# Designing a nanobody against a STAS domain-containing protein

The target is a STAS domain-containing protein from Paracoccaceae.

Target sequence: MPDTVDFDLPERVSVTGENTLLPFLRQNPDVPLDISALRLRRFDTPLVQLLLAAAADRRARGLRLRVTRLSTDQAAELAALGVTPDLLETEVQE

Starting nanobody, numbered sequentially rather than by an antibody scheme: EVQLVESGGGLVQAGGSLRLSCVASGITVKESVLAWYRQPPGNERDWVATIMNETTTYADSVKGRFTVSRDNAKNTLYLQMNSLEPEDTATYYCWDLENDIWGQGTLVTVSS

All structures and binding effects here are computed predictions, not measurements.

## CDR2 and its surroundings

Problem: Binder Thr55 packs against the target's Ala56 and Asp57, hydrogen-bonding to the latter. Mutate threonine 55 to methionine. Which is predicted to bind more tightly, this variant or the template (the best design so far, initially the starting nanobody)?

Solution: The template, by far. The variant has no reliable pose. Methionine lacks the hydroxyl and may be too long for this spot.

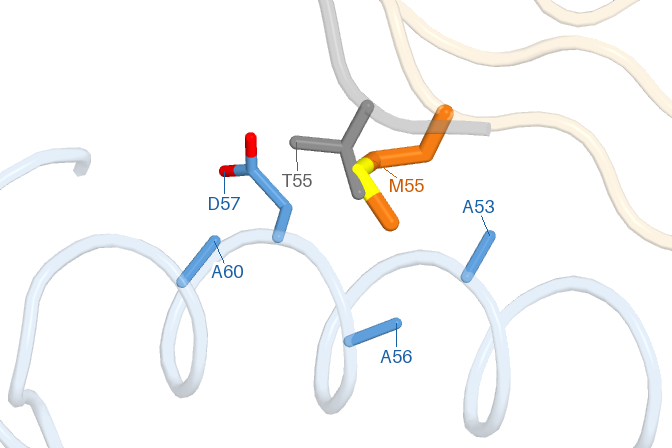
Threonine 55 to methionine near target Ala56 and Asp57, with the old side chain gray, the new one orange and target residues blue. In every panel, a dashed line is a polar contact in that particular model; a bond that most other predictions lack is treated as absent in the text.

Problem: Binder Met52 rests on target Ala53 and Ala54, Asn53 hydrogen-bonds to target Asp57, and Trp95 lies against target Thr45, Pro46 and Gln49. Is changing methionine 52 to tyrosine, asparagine 53 to histidine and tryptophan 95 to methionine beneficial?

Solution: No, it is predicted to be highly detrimental. No dependable complex emerges, and the three mutations cannot be judged separately.

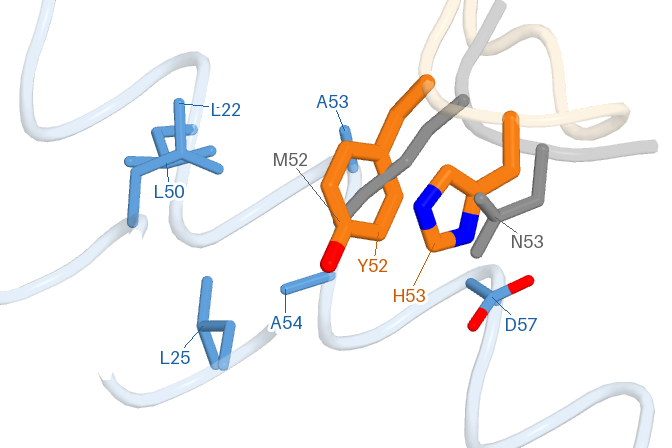
Methionine 52 to tyrosine and asparagine 53 to histidine, near target Ala53, Ala54 and Asp57.

Problem: Binder Val33 grazes target Leu22 and Ala53. Does valine 33 to isoleucine give better affinity?

Solution: No, predicted affinity is about equal, so the template stays. Isoleucine also brushes target Leu50. Binder Thr50 gains a hydrogen bond to target Gln49 while Trp95 leaves target Thr45, changes that may offset each other.

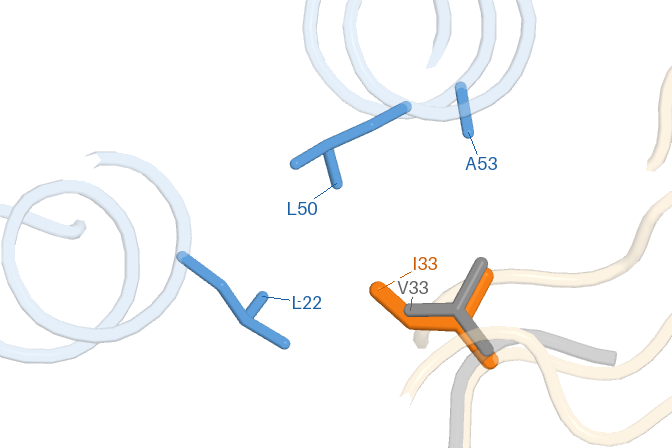
Valine 33 to isoleucine beside target Leu22, Leu50 and Ala53.

Problem: Binder Thr50 lightly touches target Gln49 and Ala53, while Thr55 and Trp95 sit as in the first two rounds. Do threonine 50 to asparagine, threonine 55 to valine and tryptophan 95 to tyrosine together weaken or strengthen binding?

Solution: They greatly weaken predicted binding, leaving the pose uncertain. Valine's missing hydroxyl or tyrosine's smaller ring could contribute, but neither is isolated.

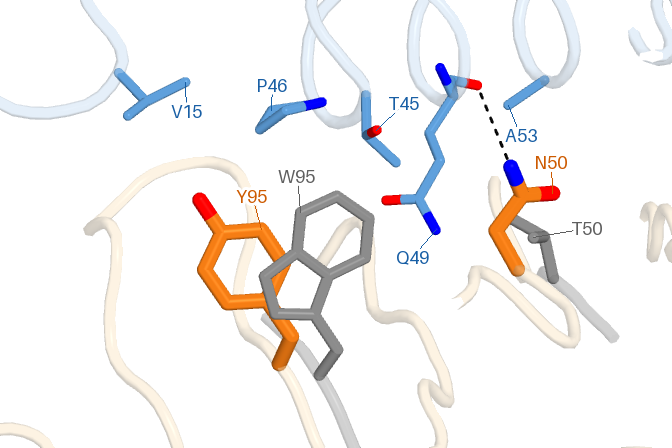
Tryptophan 95 to tyrosine and threonine 50 to asparagine, near target Thr45, Pro46, Gln49 and Ala53.

## Around the target's Arg26 and Asp57

Problem: Binder Glu98 packs on target Leu22 and forms a salt bridge with Arg26; Asn53 meets target Asp57, and Trp95 covers target Pro46. Judge asparagine 53 to valine, tryptophan 95 to asparagine and glutamate 98 to serine together: does binding drop?

Solution: Yes, predicted binding drops steeply, with no trustworthy placement. Losing the large tryptophan surface is one possible cause among several.

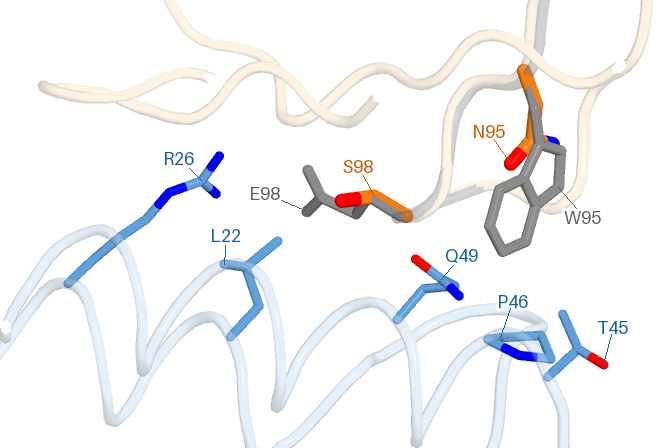
Glutamate 98 to serine and tryptophan 95 to asparagine, overlaid on the template's pose near target Leu22, Arg26, Pro46 and Gln49.

Problem: Binder Glu31 makes a backbone hydrogen bond with target Arg26, Thr55 bonds to target Asp57, and Asp100 rests on target Val15. Mutate glutamate 31 to lysine, threonine 55 to serine and aspartate 100 to glycine. Which binds more tightly, variant or template?

Solution: The template, according to the prediction. The variant's pose is unresolved. Lysine might repel Arg26, though any of the mutations could be responsible.

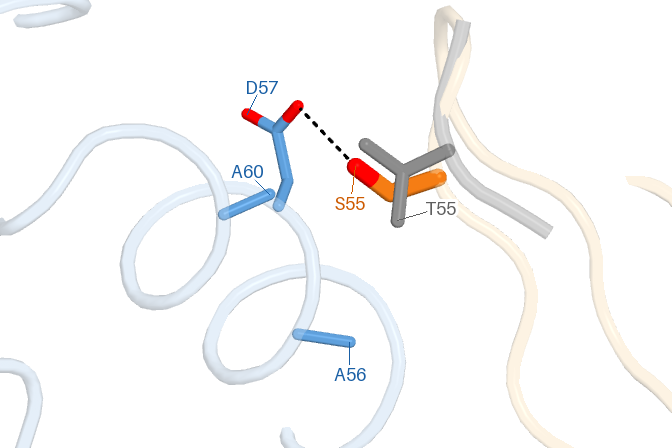
Threonine 55 to serine beside target Ala56, Asp57 and Ala60.

Problem: Binder Asn53 packs against and hydrogen-bonds to target Asp57. Can asparagine 53 to arginine be regarded as beneficial?

Solution: No, it is predicted to be inconsequential and is not kept. Arginine forms a salt bridge with Asp57, and binder Val33 settles on target Leu50. However, the new positive charge lies near target Arg61, which may cancel the gain.

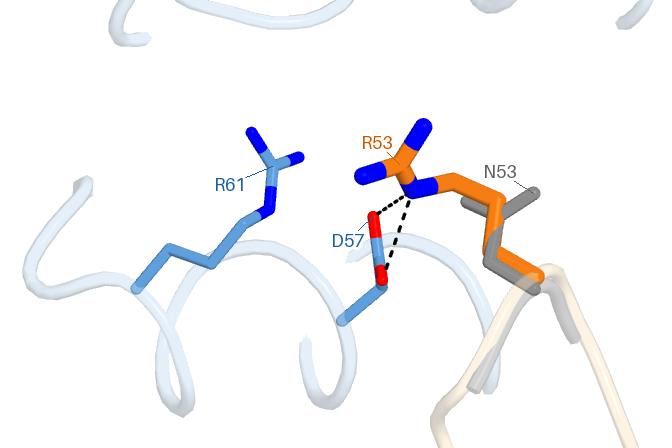
Asparagine 53 to arginine with target Asp57 and Arg61.

Problem: Binder Val33 makes only slight contact with target Leu22 and Ala53. Does valine 33 to alanine improve affinity?

Solution: No, predicted affinity is much poorer, and no convincing pose remains. Such light contacts hardly explain this; valine's bulk may support the neighboring binder loops.

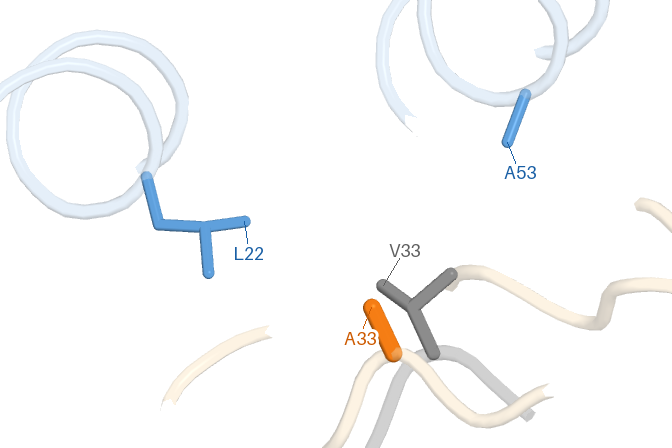
Valine 33 to alanine near target Leu22 and Ala53.

Problem: Binder Glu98 lies on target Leu22 and pairs with Arg26. Does glutamate 98 to glycine weaken or strengthen binding?

Solution: It strengthens predicted binding, and this variant becomes the template. Glycine only skims target Gly17, Glu18, Asn19 and Leu22, but binder Val33 now packs on target Leu50, and Met52 on target Leu25 and Asp57. Removing a charge from beside a leucine may allow closer seating that outweighs the lost salt bridge.

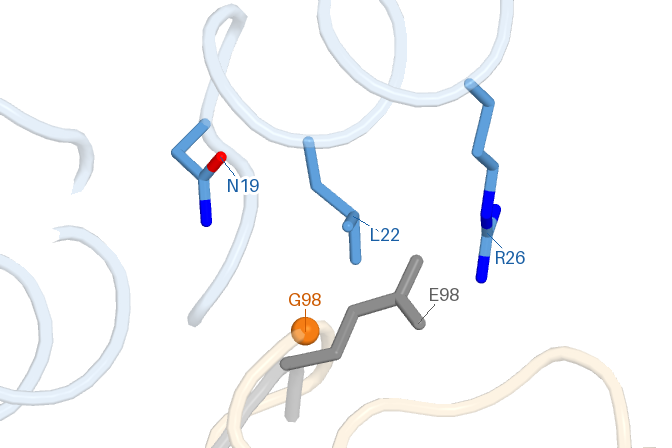
Glutamate 98 to glycine near target Asn19, Leu22 and Arg26.

## The target's leucines and alanines

Problem: Binder Val33 now packs on target Leu50, Thr57 barely reaches target Ala56, and Gly98 skims target Leu22 and nearby residues. Judge valine 33 to leucine, threonine 57 to isoleucine and glycine 98 to tryptophan together: does binding drop?

Solution: No, predicted binding climbs, and all three enter the template. The pose shifts: Trp98 packs on target Leu22, Leu25 and Arg26, Ile57 on target Leu52 and Ala53, while Leu33 brushes target Leu22 and Leu50. Binder Thr50 gains a hydrogen bond to target Gln49 and packing on Ala53, and Trp95 trades target Thr45 for Val15. Binder Met52 leaves target Leu25, and Thr55 loses its hydrogen bond. Broader nonpolar contact probably helps, though no single mutation can take the credit.

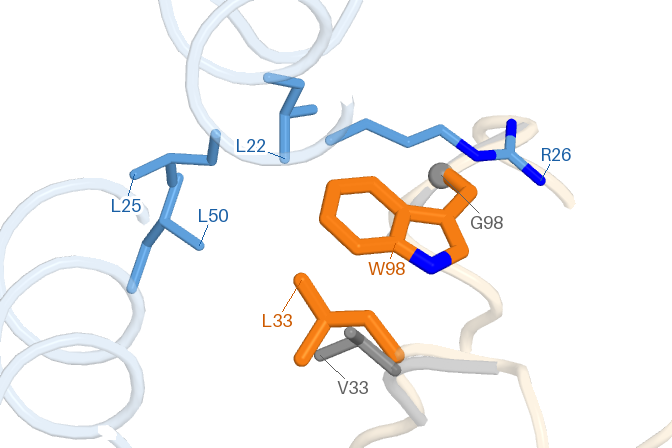
Glycine 98 to tryptophan and valine 33 to leucine, with the binders superimposed near target Leu22, Leu25, Arg26 and Leu50.

Problem: Binder Leu97 now only grazes target Leu22, Gln49 and Leu50. Compare the leucine 97 to valine variant with the template: which binds more tightly?

Solution: The template, by a wide predicted margin. The variant cannot be placed reliably. Shorter and branched nearer the backbone, valine may leave a gap or distort CDR3.

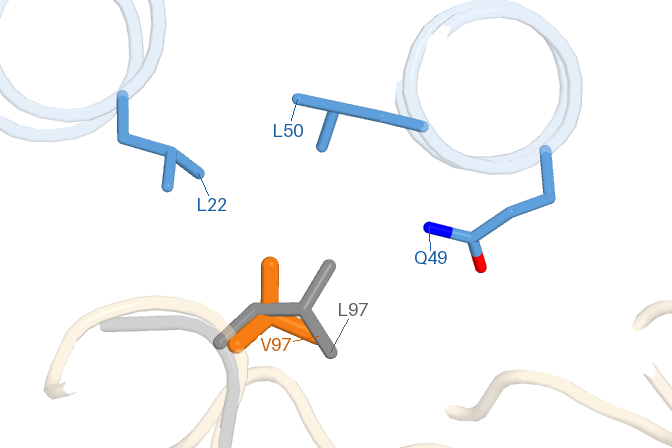
Leucine 97 to valine, overlaid on the template's pose near target Leu22, Gln49 and Leu50.

Problem: Binder Asp100 now rests against target Thr16. Is aspartate 100 to methionine beneficial?

Solution: No, it is strongly detrimental in the prediction. Methionine packs on target Gly17 instead. A long nonpolar chain may be a poor match for this loop's polar backbone.

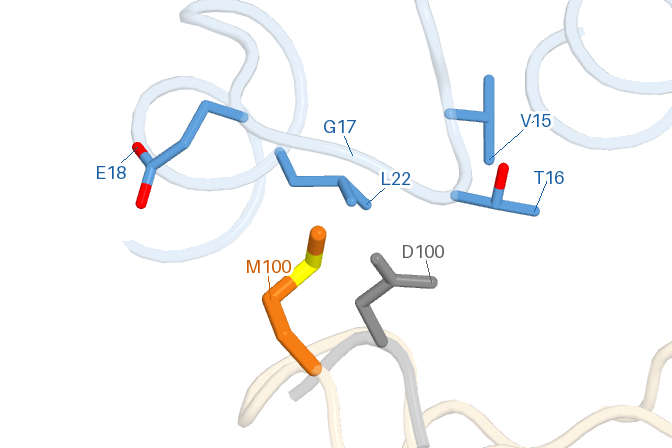
Aspartate 100 to methionine beside target Val15, Thr16 and Gly17.

Problem: Binder Met52 covers target Ala53, Ala54 and Asp57; Trp98 covers target Leu22, Leu25 and Arg26; Asp100 meets target Thr16. Do methionine 52 to phenylalanine, tryptophan 98 to glutamine and aspartate 100 to glycine give better affinity?

Solution: No, computed affinity is far poorer, without a credible pose. A rigid ring at 52 or lost aromatic packing at 98 might matter, but the effects are entangled.

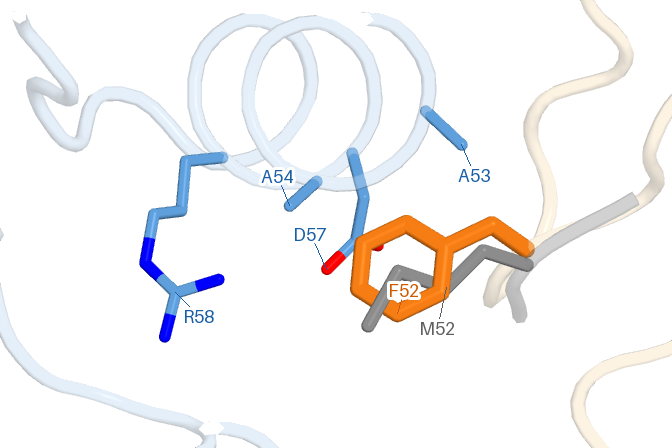
Methionine 52 to phenylalanine, overlaid on the template's pose near target Ala53, Ala54 and Asp57.

Problem: Binder Ile57 packs on target Leu52 and Ala53, with Met52 and Trp98 placed as in the last round. Do methionine 52 to glutamine, isoleucine 57 to leucine and tryptophan 98 to tyrosine weaken or strengthen binding?

Solution: They sharply weaken modelled binding, and the pose is indeterminate. Three nonpolar contacts change in shape or polarity at once, so the cause remains open.

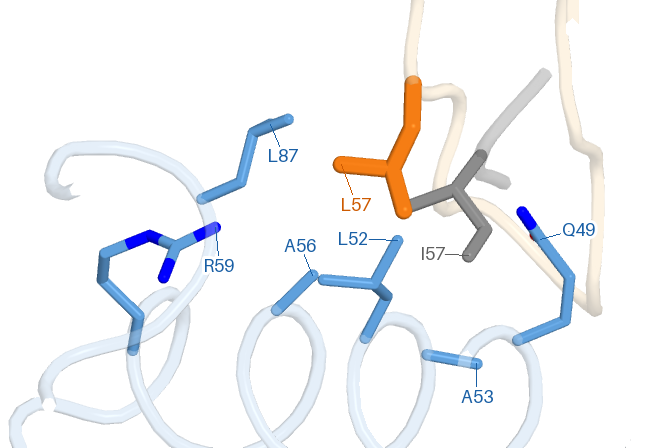
Isoleucine 57 to leucine near target Leu52, Ala53 and Ala56.

## CDR1 and the target's Thr16 loop

Problem: Binder Ala35 just reaches target Gln49. Judge the alanine 35 to tyrosine variant: does binding drop?

Solution: Yes, predicted binding falls heavily, and no firm pose is found. There is probably too little room for a ring here.

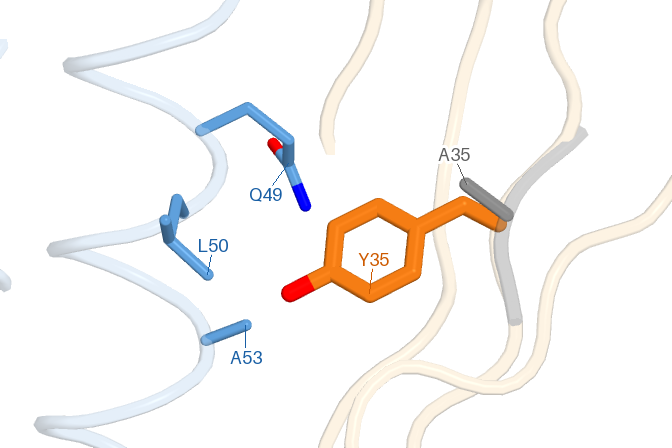
Alanine 35 to tyrosine near target Gln49, Leu50 and Ala53.

Problem: Binder Asp100 packs against target Thr16. Compare the aspartate 100 to asparagine variant with the template: which binds more tightly?

Solution: The variant is predicted to, and it becomes the template. Asparagine keeps the packing and adds a hydrogen bond to Thr16's backbone. Its amide can donate a hydrogen bond, unlike charged aspartate or methionine, which plausibly explains the gain.

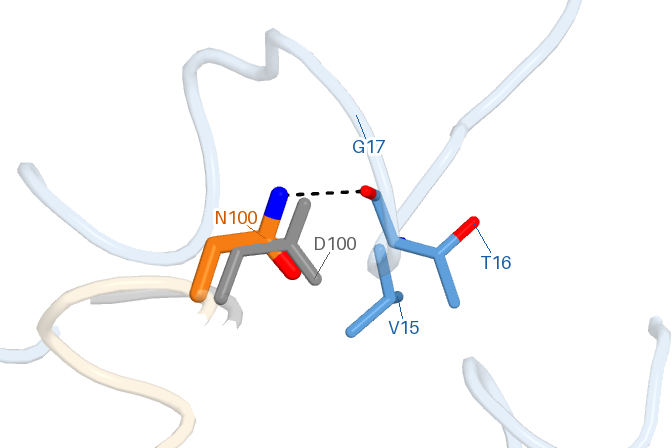
Aspartate 100 to asparagine beside target Val15, Thr16 and Gly17.

Problem: Binder Leu33 lightly contacts target Leu22 and Leu50. Can leucine 33 to asparagine be regarded as beneficial?

Solution: No, it is predicted to be very detrimental, with no dependable pose. Together with the alanine result, this suggests the position needs nonpolar bulk.

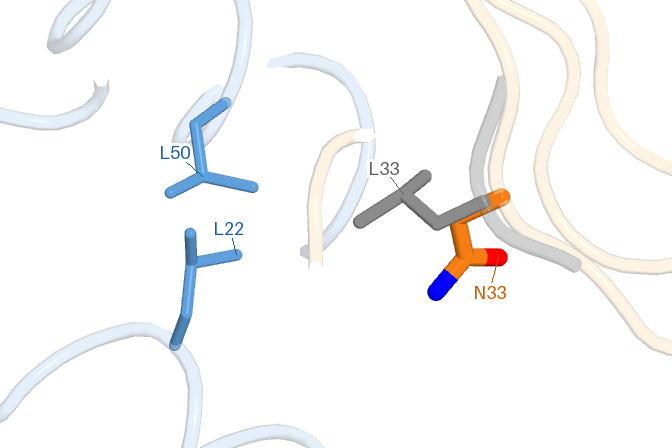
Leucine 33 to asparagine, overlaid on the template's pose near target Leu22 and Leu50.

## What the target wants

The best design comes from round 16 and carries Leu33, Ile57, Trp98 and Asn100. It is predicted to bind far better than the starting nanobody, with a confidently modelled interface.

Final sequence: EVQLVESGGGLVQAGGSLRLSCVASGITVKESLLAWYRQPPGNERDWVATIMNETTIYADSVKGRFTVSRDNAKNTLYLQMNSLEPEDTATYYCWDLWNNIWGQGTLVTVSS

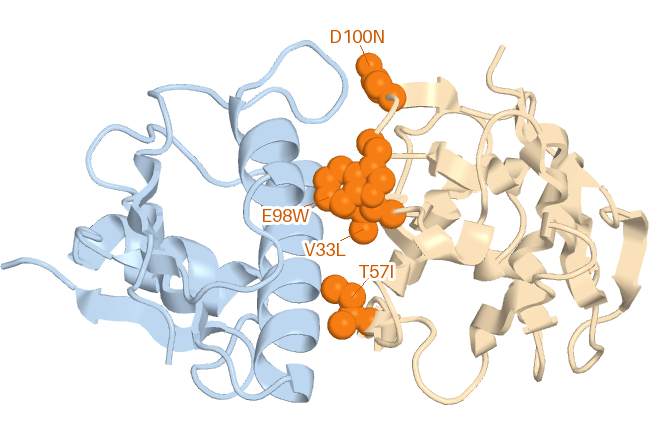
The final complex, with the target pale blue, the binder pale orange and side chains that differ from the start as orange spheres.

The predictions favor nonpolar coverage of the target's helices: binder Trp98 on target Leu22, Leu25 and Arg26, Met52 on target Ala53 and Ala54, and Ile57 on target Leu52 and Ala53. Binder Trp95 covers target Val15 and Thr16. These residues were never tested singly, so their individual importance is inferred.

Neutral polar groups complete the modelled interface. Binder Trp47 and Thr50 hydrogen-bond to target Gln49, Asn53 to target Asp57, and Asn100 to the backbone of target Thr16, while Thr55 fits against target Ala56 and Asp57.

Even light contacts appear to matter: the predictions favor valine, isoleucine or leucine at binder position 33, leucine at 97 and a small residue at 35. They disfavor methionine at 55 or 100, alanine or asparagine at 33, valine at 97 and tyrosine at 35. Salt bridges to target Arg26 or Asp57 bring no predicted advantage in the variants tried.